The target is a recombinase family protein from Bacillaceae.

Target sequence: MFRQLKLAVGYIRTASLETDVENIVRLKQERISRYCTTRSILIEEIIVDRGSSGLSPLVMRIGGGMLIDYIMKGETDCIVVHHLFELSRDIEELHCLLKIFKEKGITLIDLSILDSEKML

Starting nanobody, numbered sequentially rather than by an antibody scheme: EVQLVESGGGLVQPGGSLRLSCAASGGSISDFPLGWFRQAPGKEREFVAAINVAPDNMAYADSVKGRFTISADNSKNTAYLQMNSLKPEDTAVYYCAKRKGLRASDWGQGTLVTVSS

Predicted starting complex, target first:
Amino acid sequence: MFRQLKLAVGYIRTASLETDVENIVRLKQERISRYCTTRSILIEEIIVDRGSSGLSPLVMRIGGGMLIDYIMKGETDCIVVHHLFELSRDIEELHCLLKIFKEKGITLIDLSILDSEKML
Amino acid sequence: EVQLVESGGGLVQPGGSLRLSCAASGGSISDFPLGWFRQAPGKEREFVAAINVAPDNMAYADSVKGRFTISADNSKNTAYLQMNSLKPEDTAVYYCAKRKGLRASDWGQGTLVTVSS
Repeated sequence: MFRQLKLAVGYIRTASLETDVENIVRLKQERISRYCTTRSILIEEIIVDRGSSGLSPLVMRIGGGMLIDYIMKGETDCIVVHHLFELSRDIEELHCLLKIFKEKGITLIDLSILDSEKML
Repeated sequence: EVQLVESGGGLVQPGGSLRLSCAASGGSISDFPLGWFRQAPGKEREFVAAINVAPDNMAYADSVKGRFTISADNSKNTAYLQMNSLKPEDTAVYYCAKRKGLRASDWGQGTLVTVSS
């Protein structure tokens, strides 16, 4: 086990089955990859839930279930999202997830916040 | 299932450069993450660098950042580790391996790099 290596899992959720959804996903994947490479964070996986409601439980989404598995097994140091609401639009679920992240030492990286900080 | 063969090791003076190769067979390097690791005498094997080809993503250990560069050539099914500004503490057997999480498998036989005057 090589603890020098910092790992991330990316998570993307799209709300619709648009004809251009794959281009949107590709651009989001590229942005997650660029962020992580700049910081020498290795991406274990970028999980994508296409056409999934943010009000459905994360565990009930195919990709969301995979993300929960990474979290519960302690197989990631970071979770990278474009916006917190990709994880869930259910405020109670979000609070529970953030508590779990703190307990497991998982850093949540919300790229929308970083973009706001760079807009001067 | 995948076989990895390292080459390019040798004796080099401090400040010198070497390029290591990791040739893969039995699978495409675009289908799995690759890592370079090293083991100095009497020490545990440690992470050096890793590359994912899809998504395109690279990571380095702090001790080599800025001096080492990992790359891949899909047409040759080979990953490379360019090592510049070599120091005596870089002396080790270097291994290429298939990576999953913090674990590695399908290790090559290793190639010895000695940095000494």

All structures and outcomes below are computed predictions, plausible but untested by experiment.

## Mutant 1: positions 52, 57 and 59

N52W+N57V+A59I scores far below the starting nanobody, which serves as the reference. In the reference's CDR2 loop, N52 hydrogen-bonds to the backbone of target I43, while N57 bonds to target T37 and the backbone of I41 and I43. Binder A59 rests against target S40 and L42. The mutant cannot be placed reliably, perhaps because hydrophobic side chains disrupt this polar network.

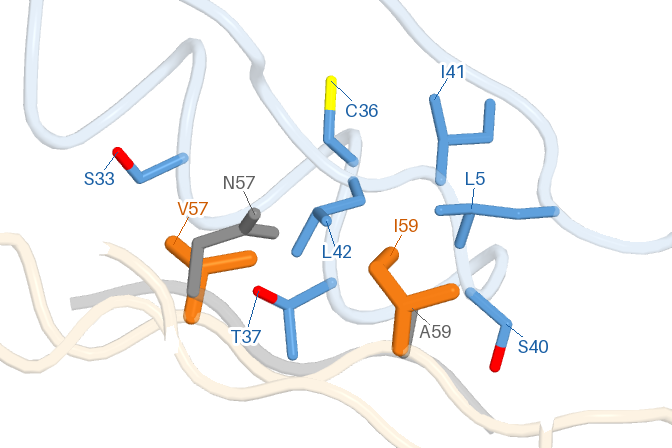
N57V+A59I in superimposed models near target T37, S40 and L42, with old side chains gray, new ones orange and target residues blue. Dashes in these pictures mark polar contacts in a single prediction; only those that persist from model to model count as bonds in the text.

## Mutant 2: positions 59 and 99

A59K+R99K ranks far lower than the reference, and its position on the target is uncertain. Binder R99, in CDR3, originally touches target L42 and forms a salt bridge with E44. Lysine keeps that charge but changes its reach and geometry. At binder position 59, it brings length and charge beside the hydrophobic target L42. Either mutation could be responsible.

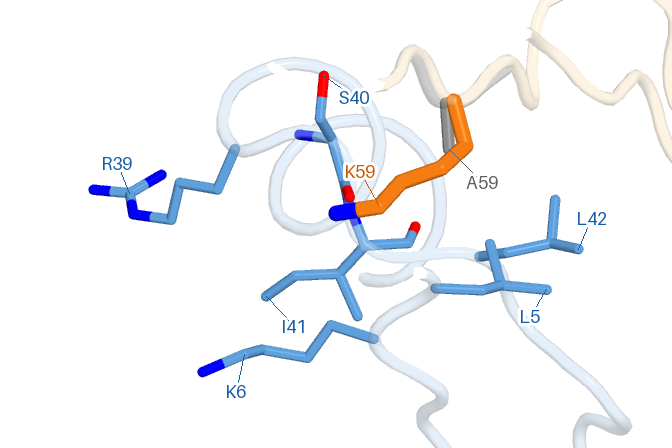
A59K in superimposed models near target S40, I41 and L42.

## Mutant 3: positions 50 and 99

A50L+R99N comes out far behind in the prediction. Both original side chains contact target L42, and the mutant yields no dependable complex. Leucine may overfill the space that suits alanine, while the short, neutral asparagine cannot reproduce the salt bridge to target E44.

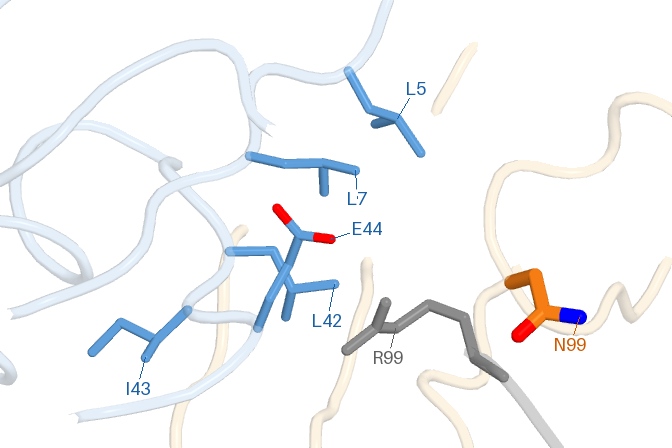
R99N near target L7, L42 and E44.

## Mutant 4: positions 57, 59 and 102

By the score, N57L+A59Y+L102F is greatly inferior. Its contacts are unresolved, so any explanation rests on the reference. Leucine resembles binder N57 in size but lacks its hydrogen-bonding amide, and tyrosine is much larger than A59. Binder L102, which pairs backbones with target F2 and lies against R3, L5 and L7, also becomes bulkier.

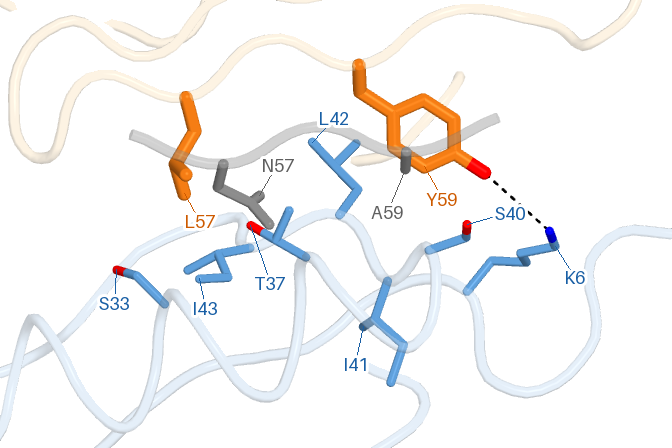
N57L+A59Y beside target T37, S40, L42 and I43.

## Mutant 5: positions 50 and 57

A50V+N57D scores far below the reference, with no trustworthy binding geometry. Aspartate has nearly the shape of asparagine, but its charged side chain cannot donate hydrogen bonds. That may spoil the pairing with the backbone of target I41 and I43, although valine could also crowd target L42.

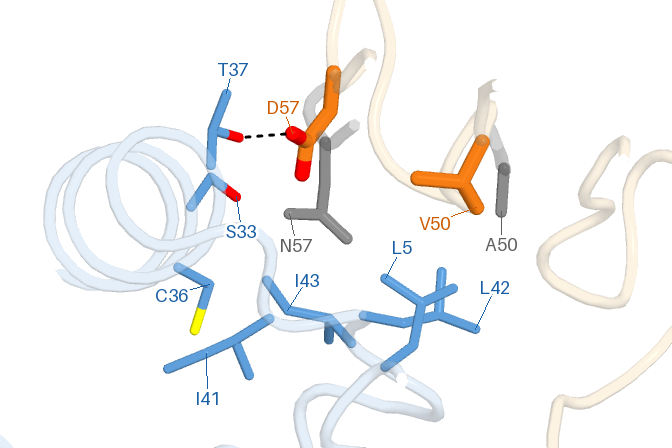
A50V+N57D near target T37, I41, L42 and I43.

## Mutant 6: positions 56, 57 and 104

With D56N+N57Y+A104I, the nanobody ranks far lower and finds no reliable placement. In the reference, D56 only grazes target S33 and T37, as A104 does target F2. Suspicion therefore falls mainly on exchanging the well-connected binder N57 for a large ring, though that mutation is not tested alone.

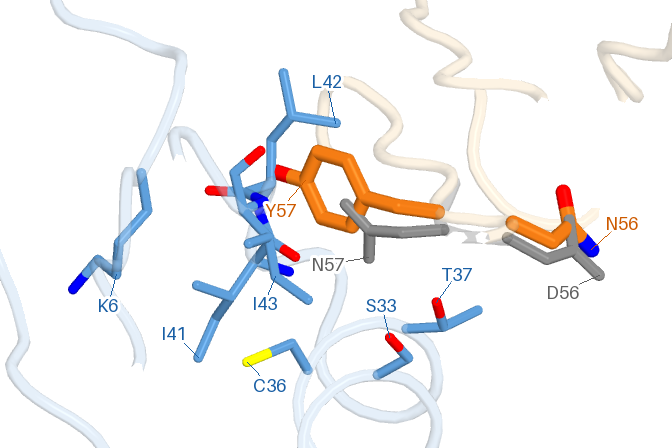
D56N+N57Y in superimposed models near target S33, T37 and I43.

## Mutant 7: positions 57 and 59

N57Y+A59M falls far behind in the prediction, and its interface is undefined. Both mutations enlarge binder residues that sit against the target stretch from S40 to I43. Crowding and the loss of the asparagine's hydrogen bonds are plausible causes. The starting nanobody remains the reference.

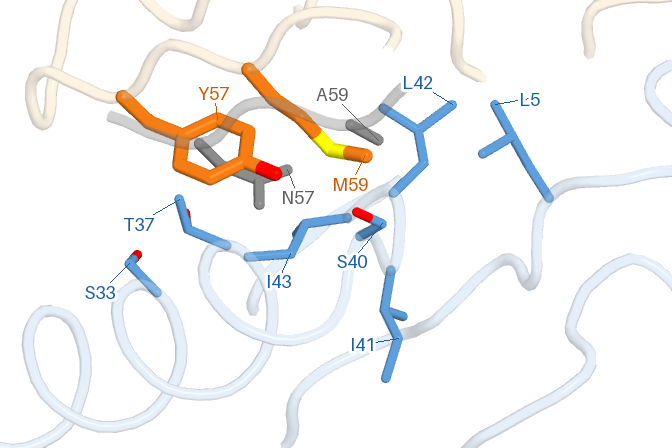
N57Y+A59M beside target T37, S40, L42 and I43.

## Mutant 8: positions 101 and 103

G101M+R103T scores above the reference and replaces it. Binder G101 loses its backbone hydrogen bond to target E44, R103 loses a marginal contact with target M1, and neither new residue engages the target consistently.

Elsewhere, binder P33 now meets target L42, and framework residues F47 and D62 reach target Q4, while binder L102 leaves target L5 and L7. Local contacts do not explain the gain, which may reflect a shift in how the whole nanobody sits.

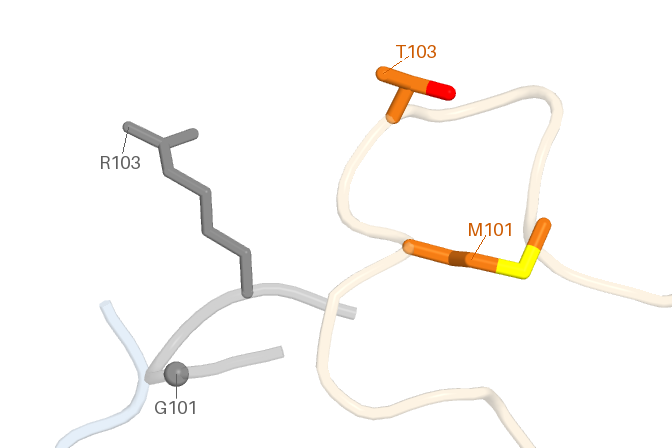
G101M+R103T in superimposed models, with no target residue near enough to draw.

## Mutant 9: positions 33, 51 and 99

P33R+I51L+R99K is far inferior to the new reference by the score. Before mutation, binder P33 rests on target L42, I51 skims the same residue, and R99 contacts target L7 and E44. No dependable complex emerges afterward. A long, charged arginine may be a poor substitute for compact proline against leucine, but the other mutations may contribute.

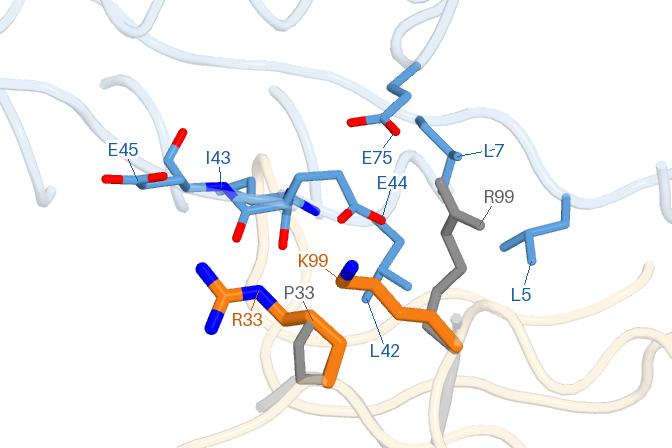
P33R+R99K in superimposed models near target L7, L42 and E44.

## Mutant 10: positions 33 and 57

The prediction puts P33N+N57Q far behind, without a settled binding geometry. Glutamine preserves the amide of binder N57 but extends it by one carbon, possibly misaligning its bonds to target T37, I41 and I43. Meanwhile, P33N makes a contact with target L42 more polar and removes proline's restraint on CDR1.

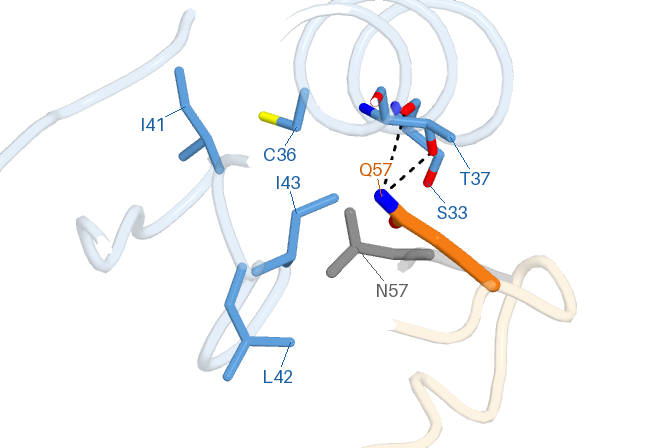
N57Q near target T37, I41 and I43.

## Mutant 11: positions 31, 55 and 102

D31S+P55F+L102H ranks higher and becomes the reference. Binder F55 retains proline's contacts with target I43 and I46, adds E45, and forms a backbone hydrogen bond to target S33. Phenylalanine offers a broader surface and a less constrained backbone, both of which may suit this site.

At binder position 102, leucine's contact with target F2 gives way to histidine's with M1 and L7. Binder position 31 has no lasting contact before or after, so the other two mutations are likelier contributors.

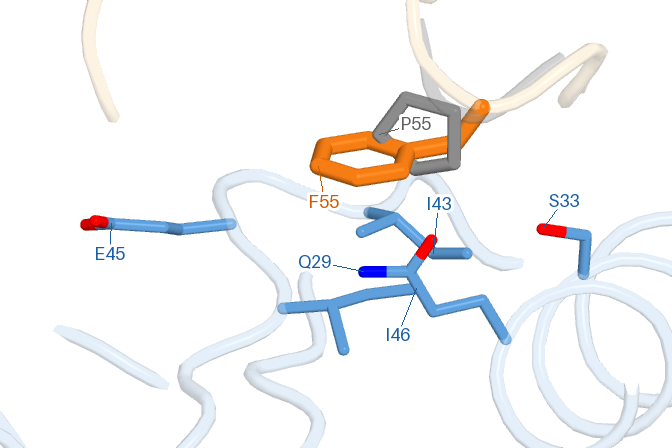
P55F beside target S33, I43, E45 and I46.

## Mutant 12: positions 99 and 101

R99I+M101G comes out ahead in the prediction and is carried forward as the reference. Going into this step, binder R99 no longer has its salt bridge and simply leans on target L5. Isoleucine contacts both target L5 and L42, a seemingly better match for these hydrophobic neighbors.

Binder M101 has by now acquired a backbone hydrogen bond to target E44 and a contact with E75. Restoring glycine keeps only the bond. Next door, binder H102 gains hydrogen bonds to target D77 and the G74 backbone, and touches T76. Glycine's flexibility may allow this, but the two mutations cannot be credited separately.

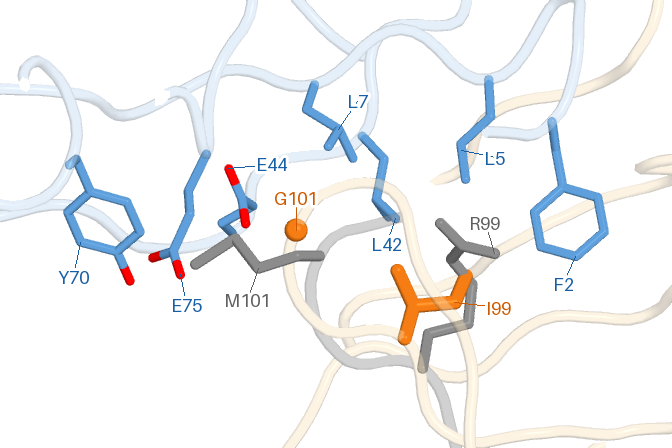
R99I+M101G near target L5, L42, E44 and E75.

## Mutant 13: positions 33 and 59

P33Q+A59L scores below the reference. Binder Q33 keeps the contact with target L42 and adds a hydrogen bond to the E44 backbone, while L59 touches the same target residues as alanine. Binder H102 also gains bonds. However, binder N57 loses its packing against target L42, and M58 loses its hold on target T37. The larger residues may displace CDR2, at a cost the new bonds do not repay.

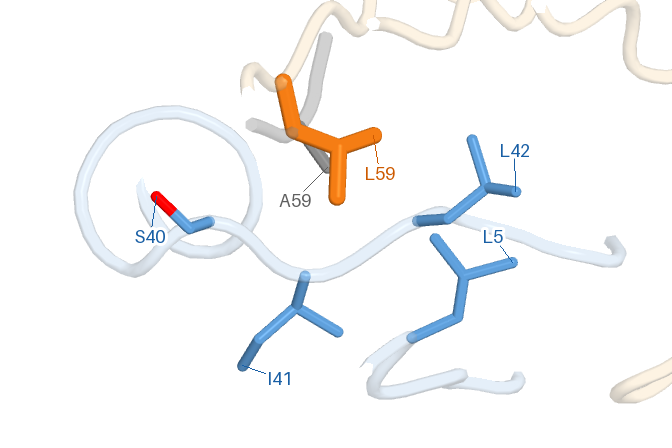
A59L beside target S40, I41 and L42.

## Mutant 14: positions 50 and 104

A50G+A104I ranks about level with the reference and is not retained. Glycine gives up most of alanine's contact with target L42, and binder position 104 still only brushes target F2. New packing elsewhere against target Q4, L5 and L7 may offset lost contacts with target T37, G74 and T76.

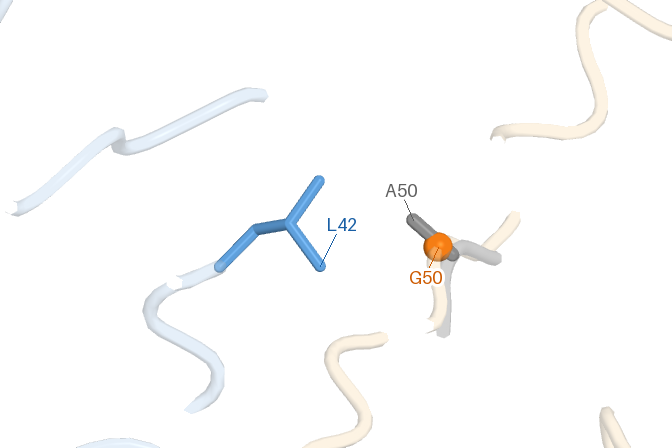
A50G next to target L42.

## Mutant 15: positions 55 and 101

F55V+G101D roughly ties with the reference, which stays in place. Valine loses the contact with target E45 but preserves those with I43, I46 and S33, suggesting that a ring is not essential. Aspartate keeps the backbone bond to target E44, yet brings negative charge close to both E44 and E75. Either mutation could mask an effect of the other.

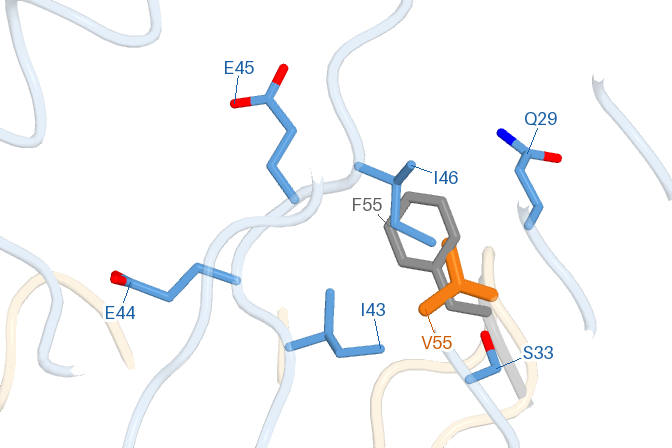
F55V near target S33, I43, E45 and I46.

## Mutant 16: positions 55 and 58

F55Y+M58T scores about the same as the reference and is not adopted. Tyrosine keeps phenylalanine's contacts and adds a hydrogen bond to the backbone of target I46. Threonine retains the backbone bond to target T37 but loses methionine's packing there. These effects may cancel, or both may be small.

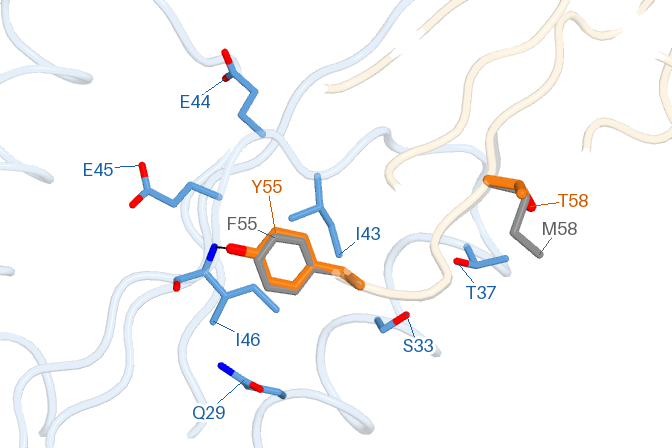
F55Y+M58T near target S33, T37 and I46.

## Mutant 17: positions 56, 57 and 100

D56E+N57M+K100V proves greatly inferior by the score and cannot be positioned with confidence. Binder D56 and K100 make only glancing contacts, whereas N57 still bonds to target T37, I41 and I43. Methionine cannot reproduce that network, which is the likeliest explanation.

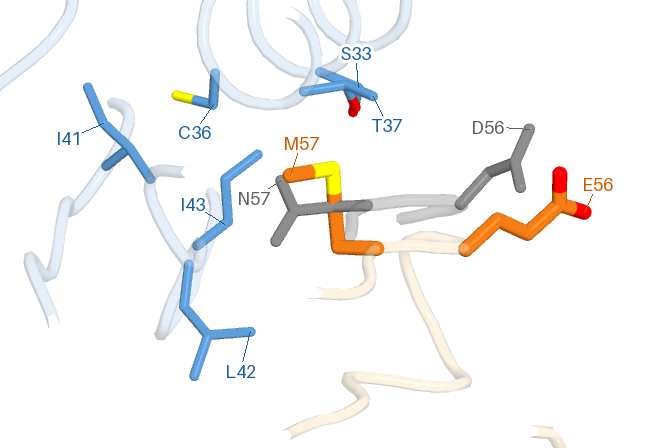
D56E+N57M near target S33, T37, I41 and I43.

## What the predictions favor

The best design is mutant 12, which ranks far higher than the start and has a confidently predicted interface. It carries D31S+P55F+R99I+L102H+R103T, with position 101 back to glycine.

Final sequence: EVQLVESGGGLVQPGGSLRLSCAASGGSISSFPLGWFRQAPGKEREFVAAINVAFDNMAYADSVKGRFTISADNSKNTAYLQMNSLKPEDTAVYYCAKIKGHTASDWGQGTLVTVSS

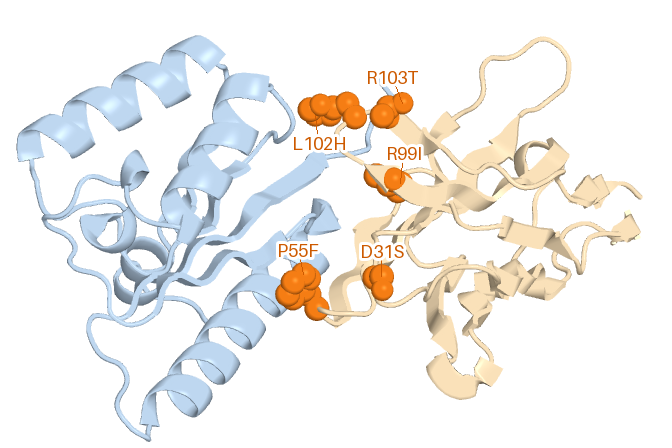
The final complex, with the target pale blue, the binder pale orange and side chains that differ from the start as orange spheres.

The predictions favor a binder that hydrogen-bonds to the target backbone at I41 and I43 while surrounding target L42 with compact, nonpolar side chains. Binder N52 and N57 supply the bonds, and P33, A50, A59 and I99 supply the packing. The backbones of binder M58 and Y60 hold target T37 and S40, while framework F37, F47 and W107 cover the target's N-terminal F2, Q4 and L5.

There is more freedom at binder position 55, where designs with phenylalanine, tyrosine or valine against target I43 and I46 fare similarly. In CDR3, the favored combination is hydrophobic I99, a backbone bond from position 101 to target E44, and H102 bonding to target G74 and D77.

The predictions argue against replacing binder N57, enlarging A50 or A59, or exchanging P33 for a polar residue. Every mutant with such a change ranks lower, although each also carries other mutations, so these cautions rest on recurring patterns rather than isolated tests.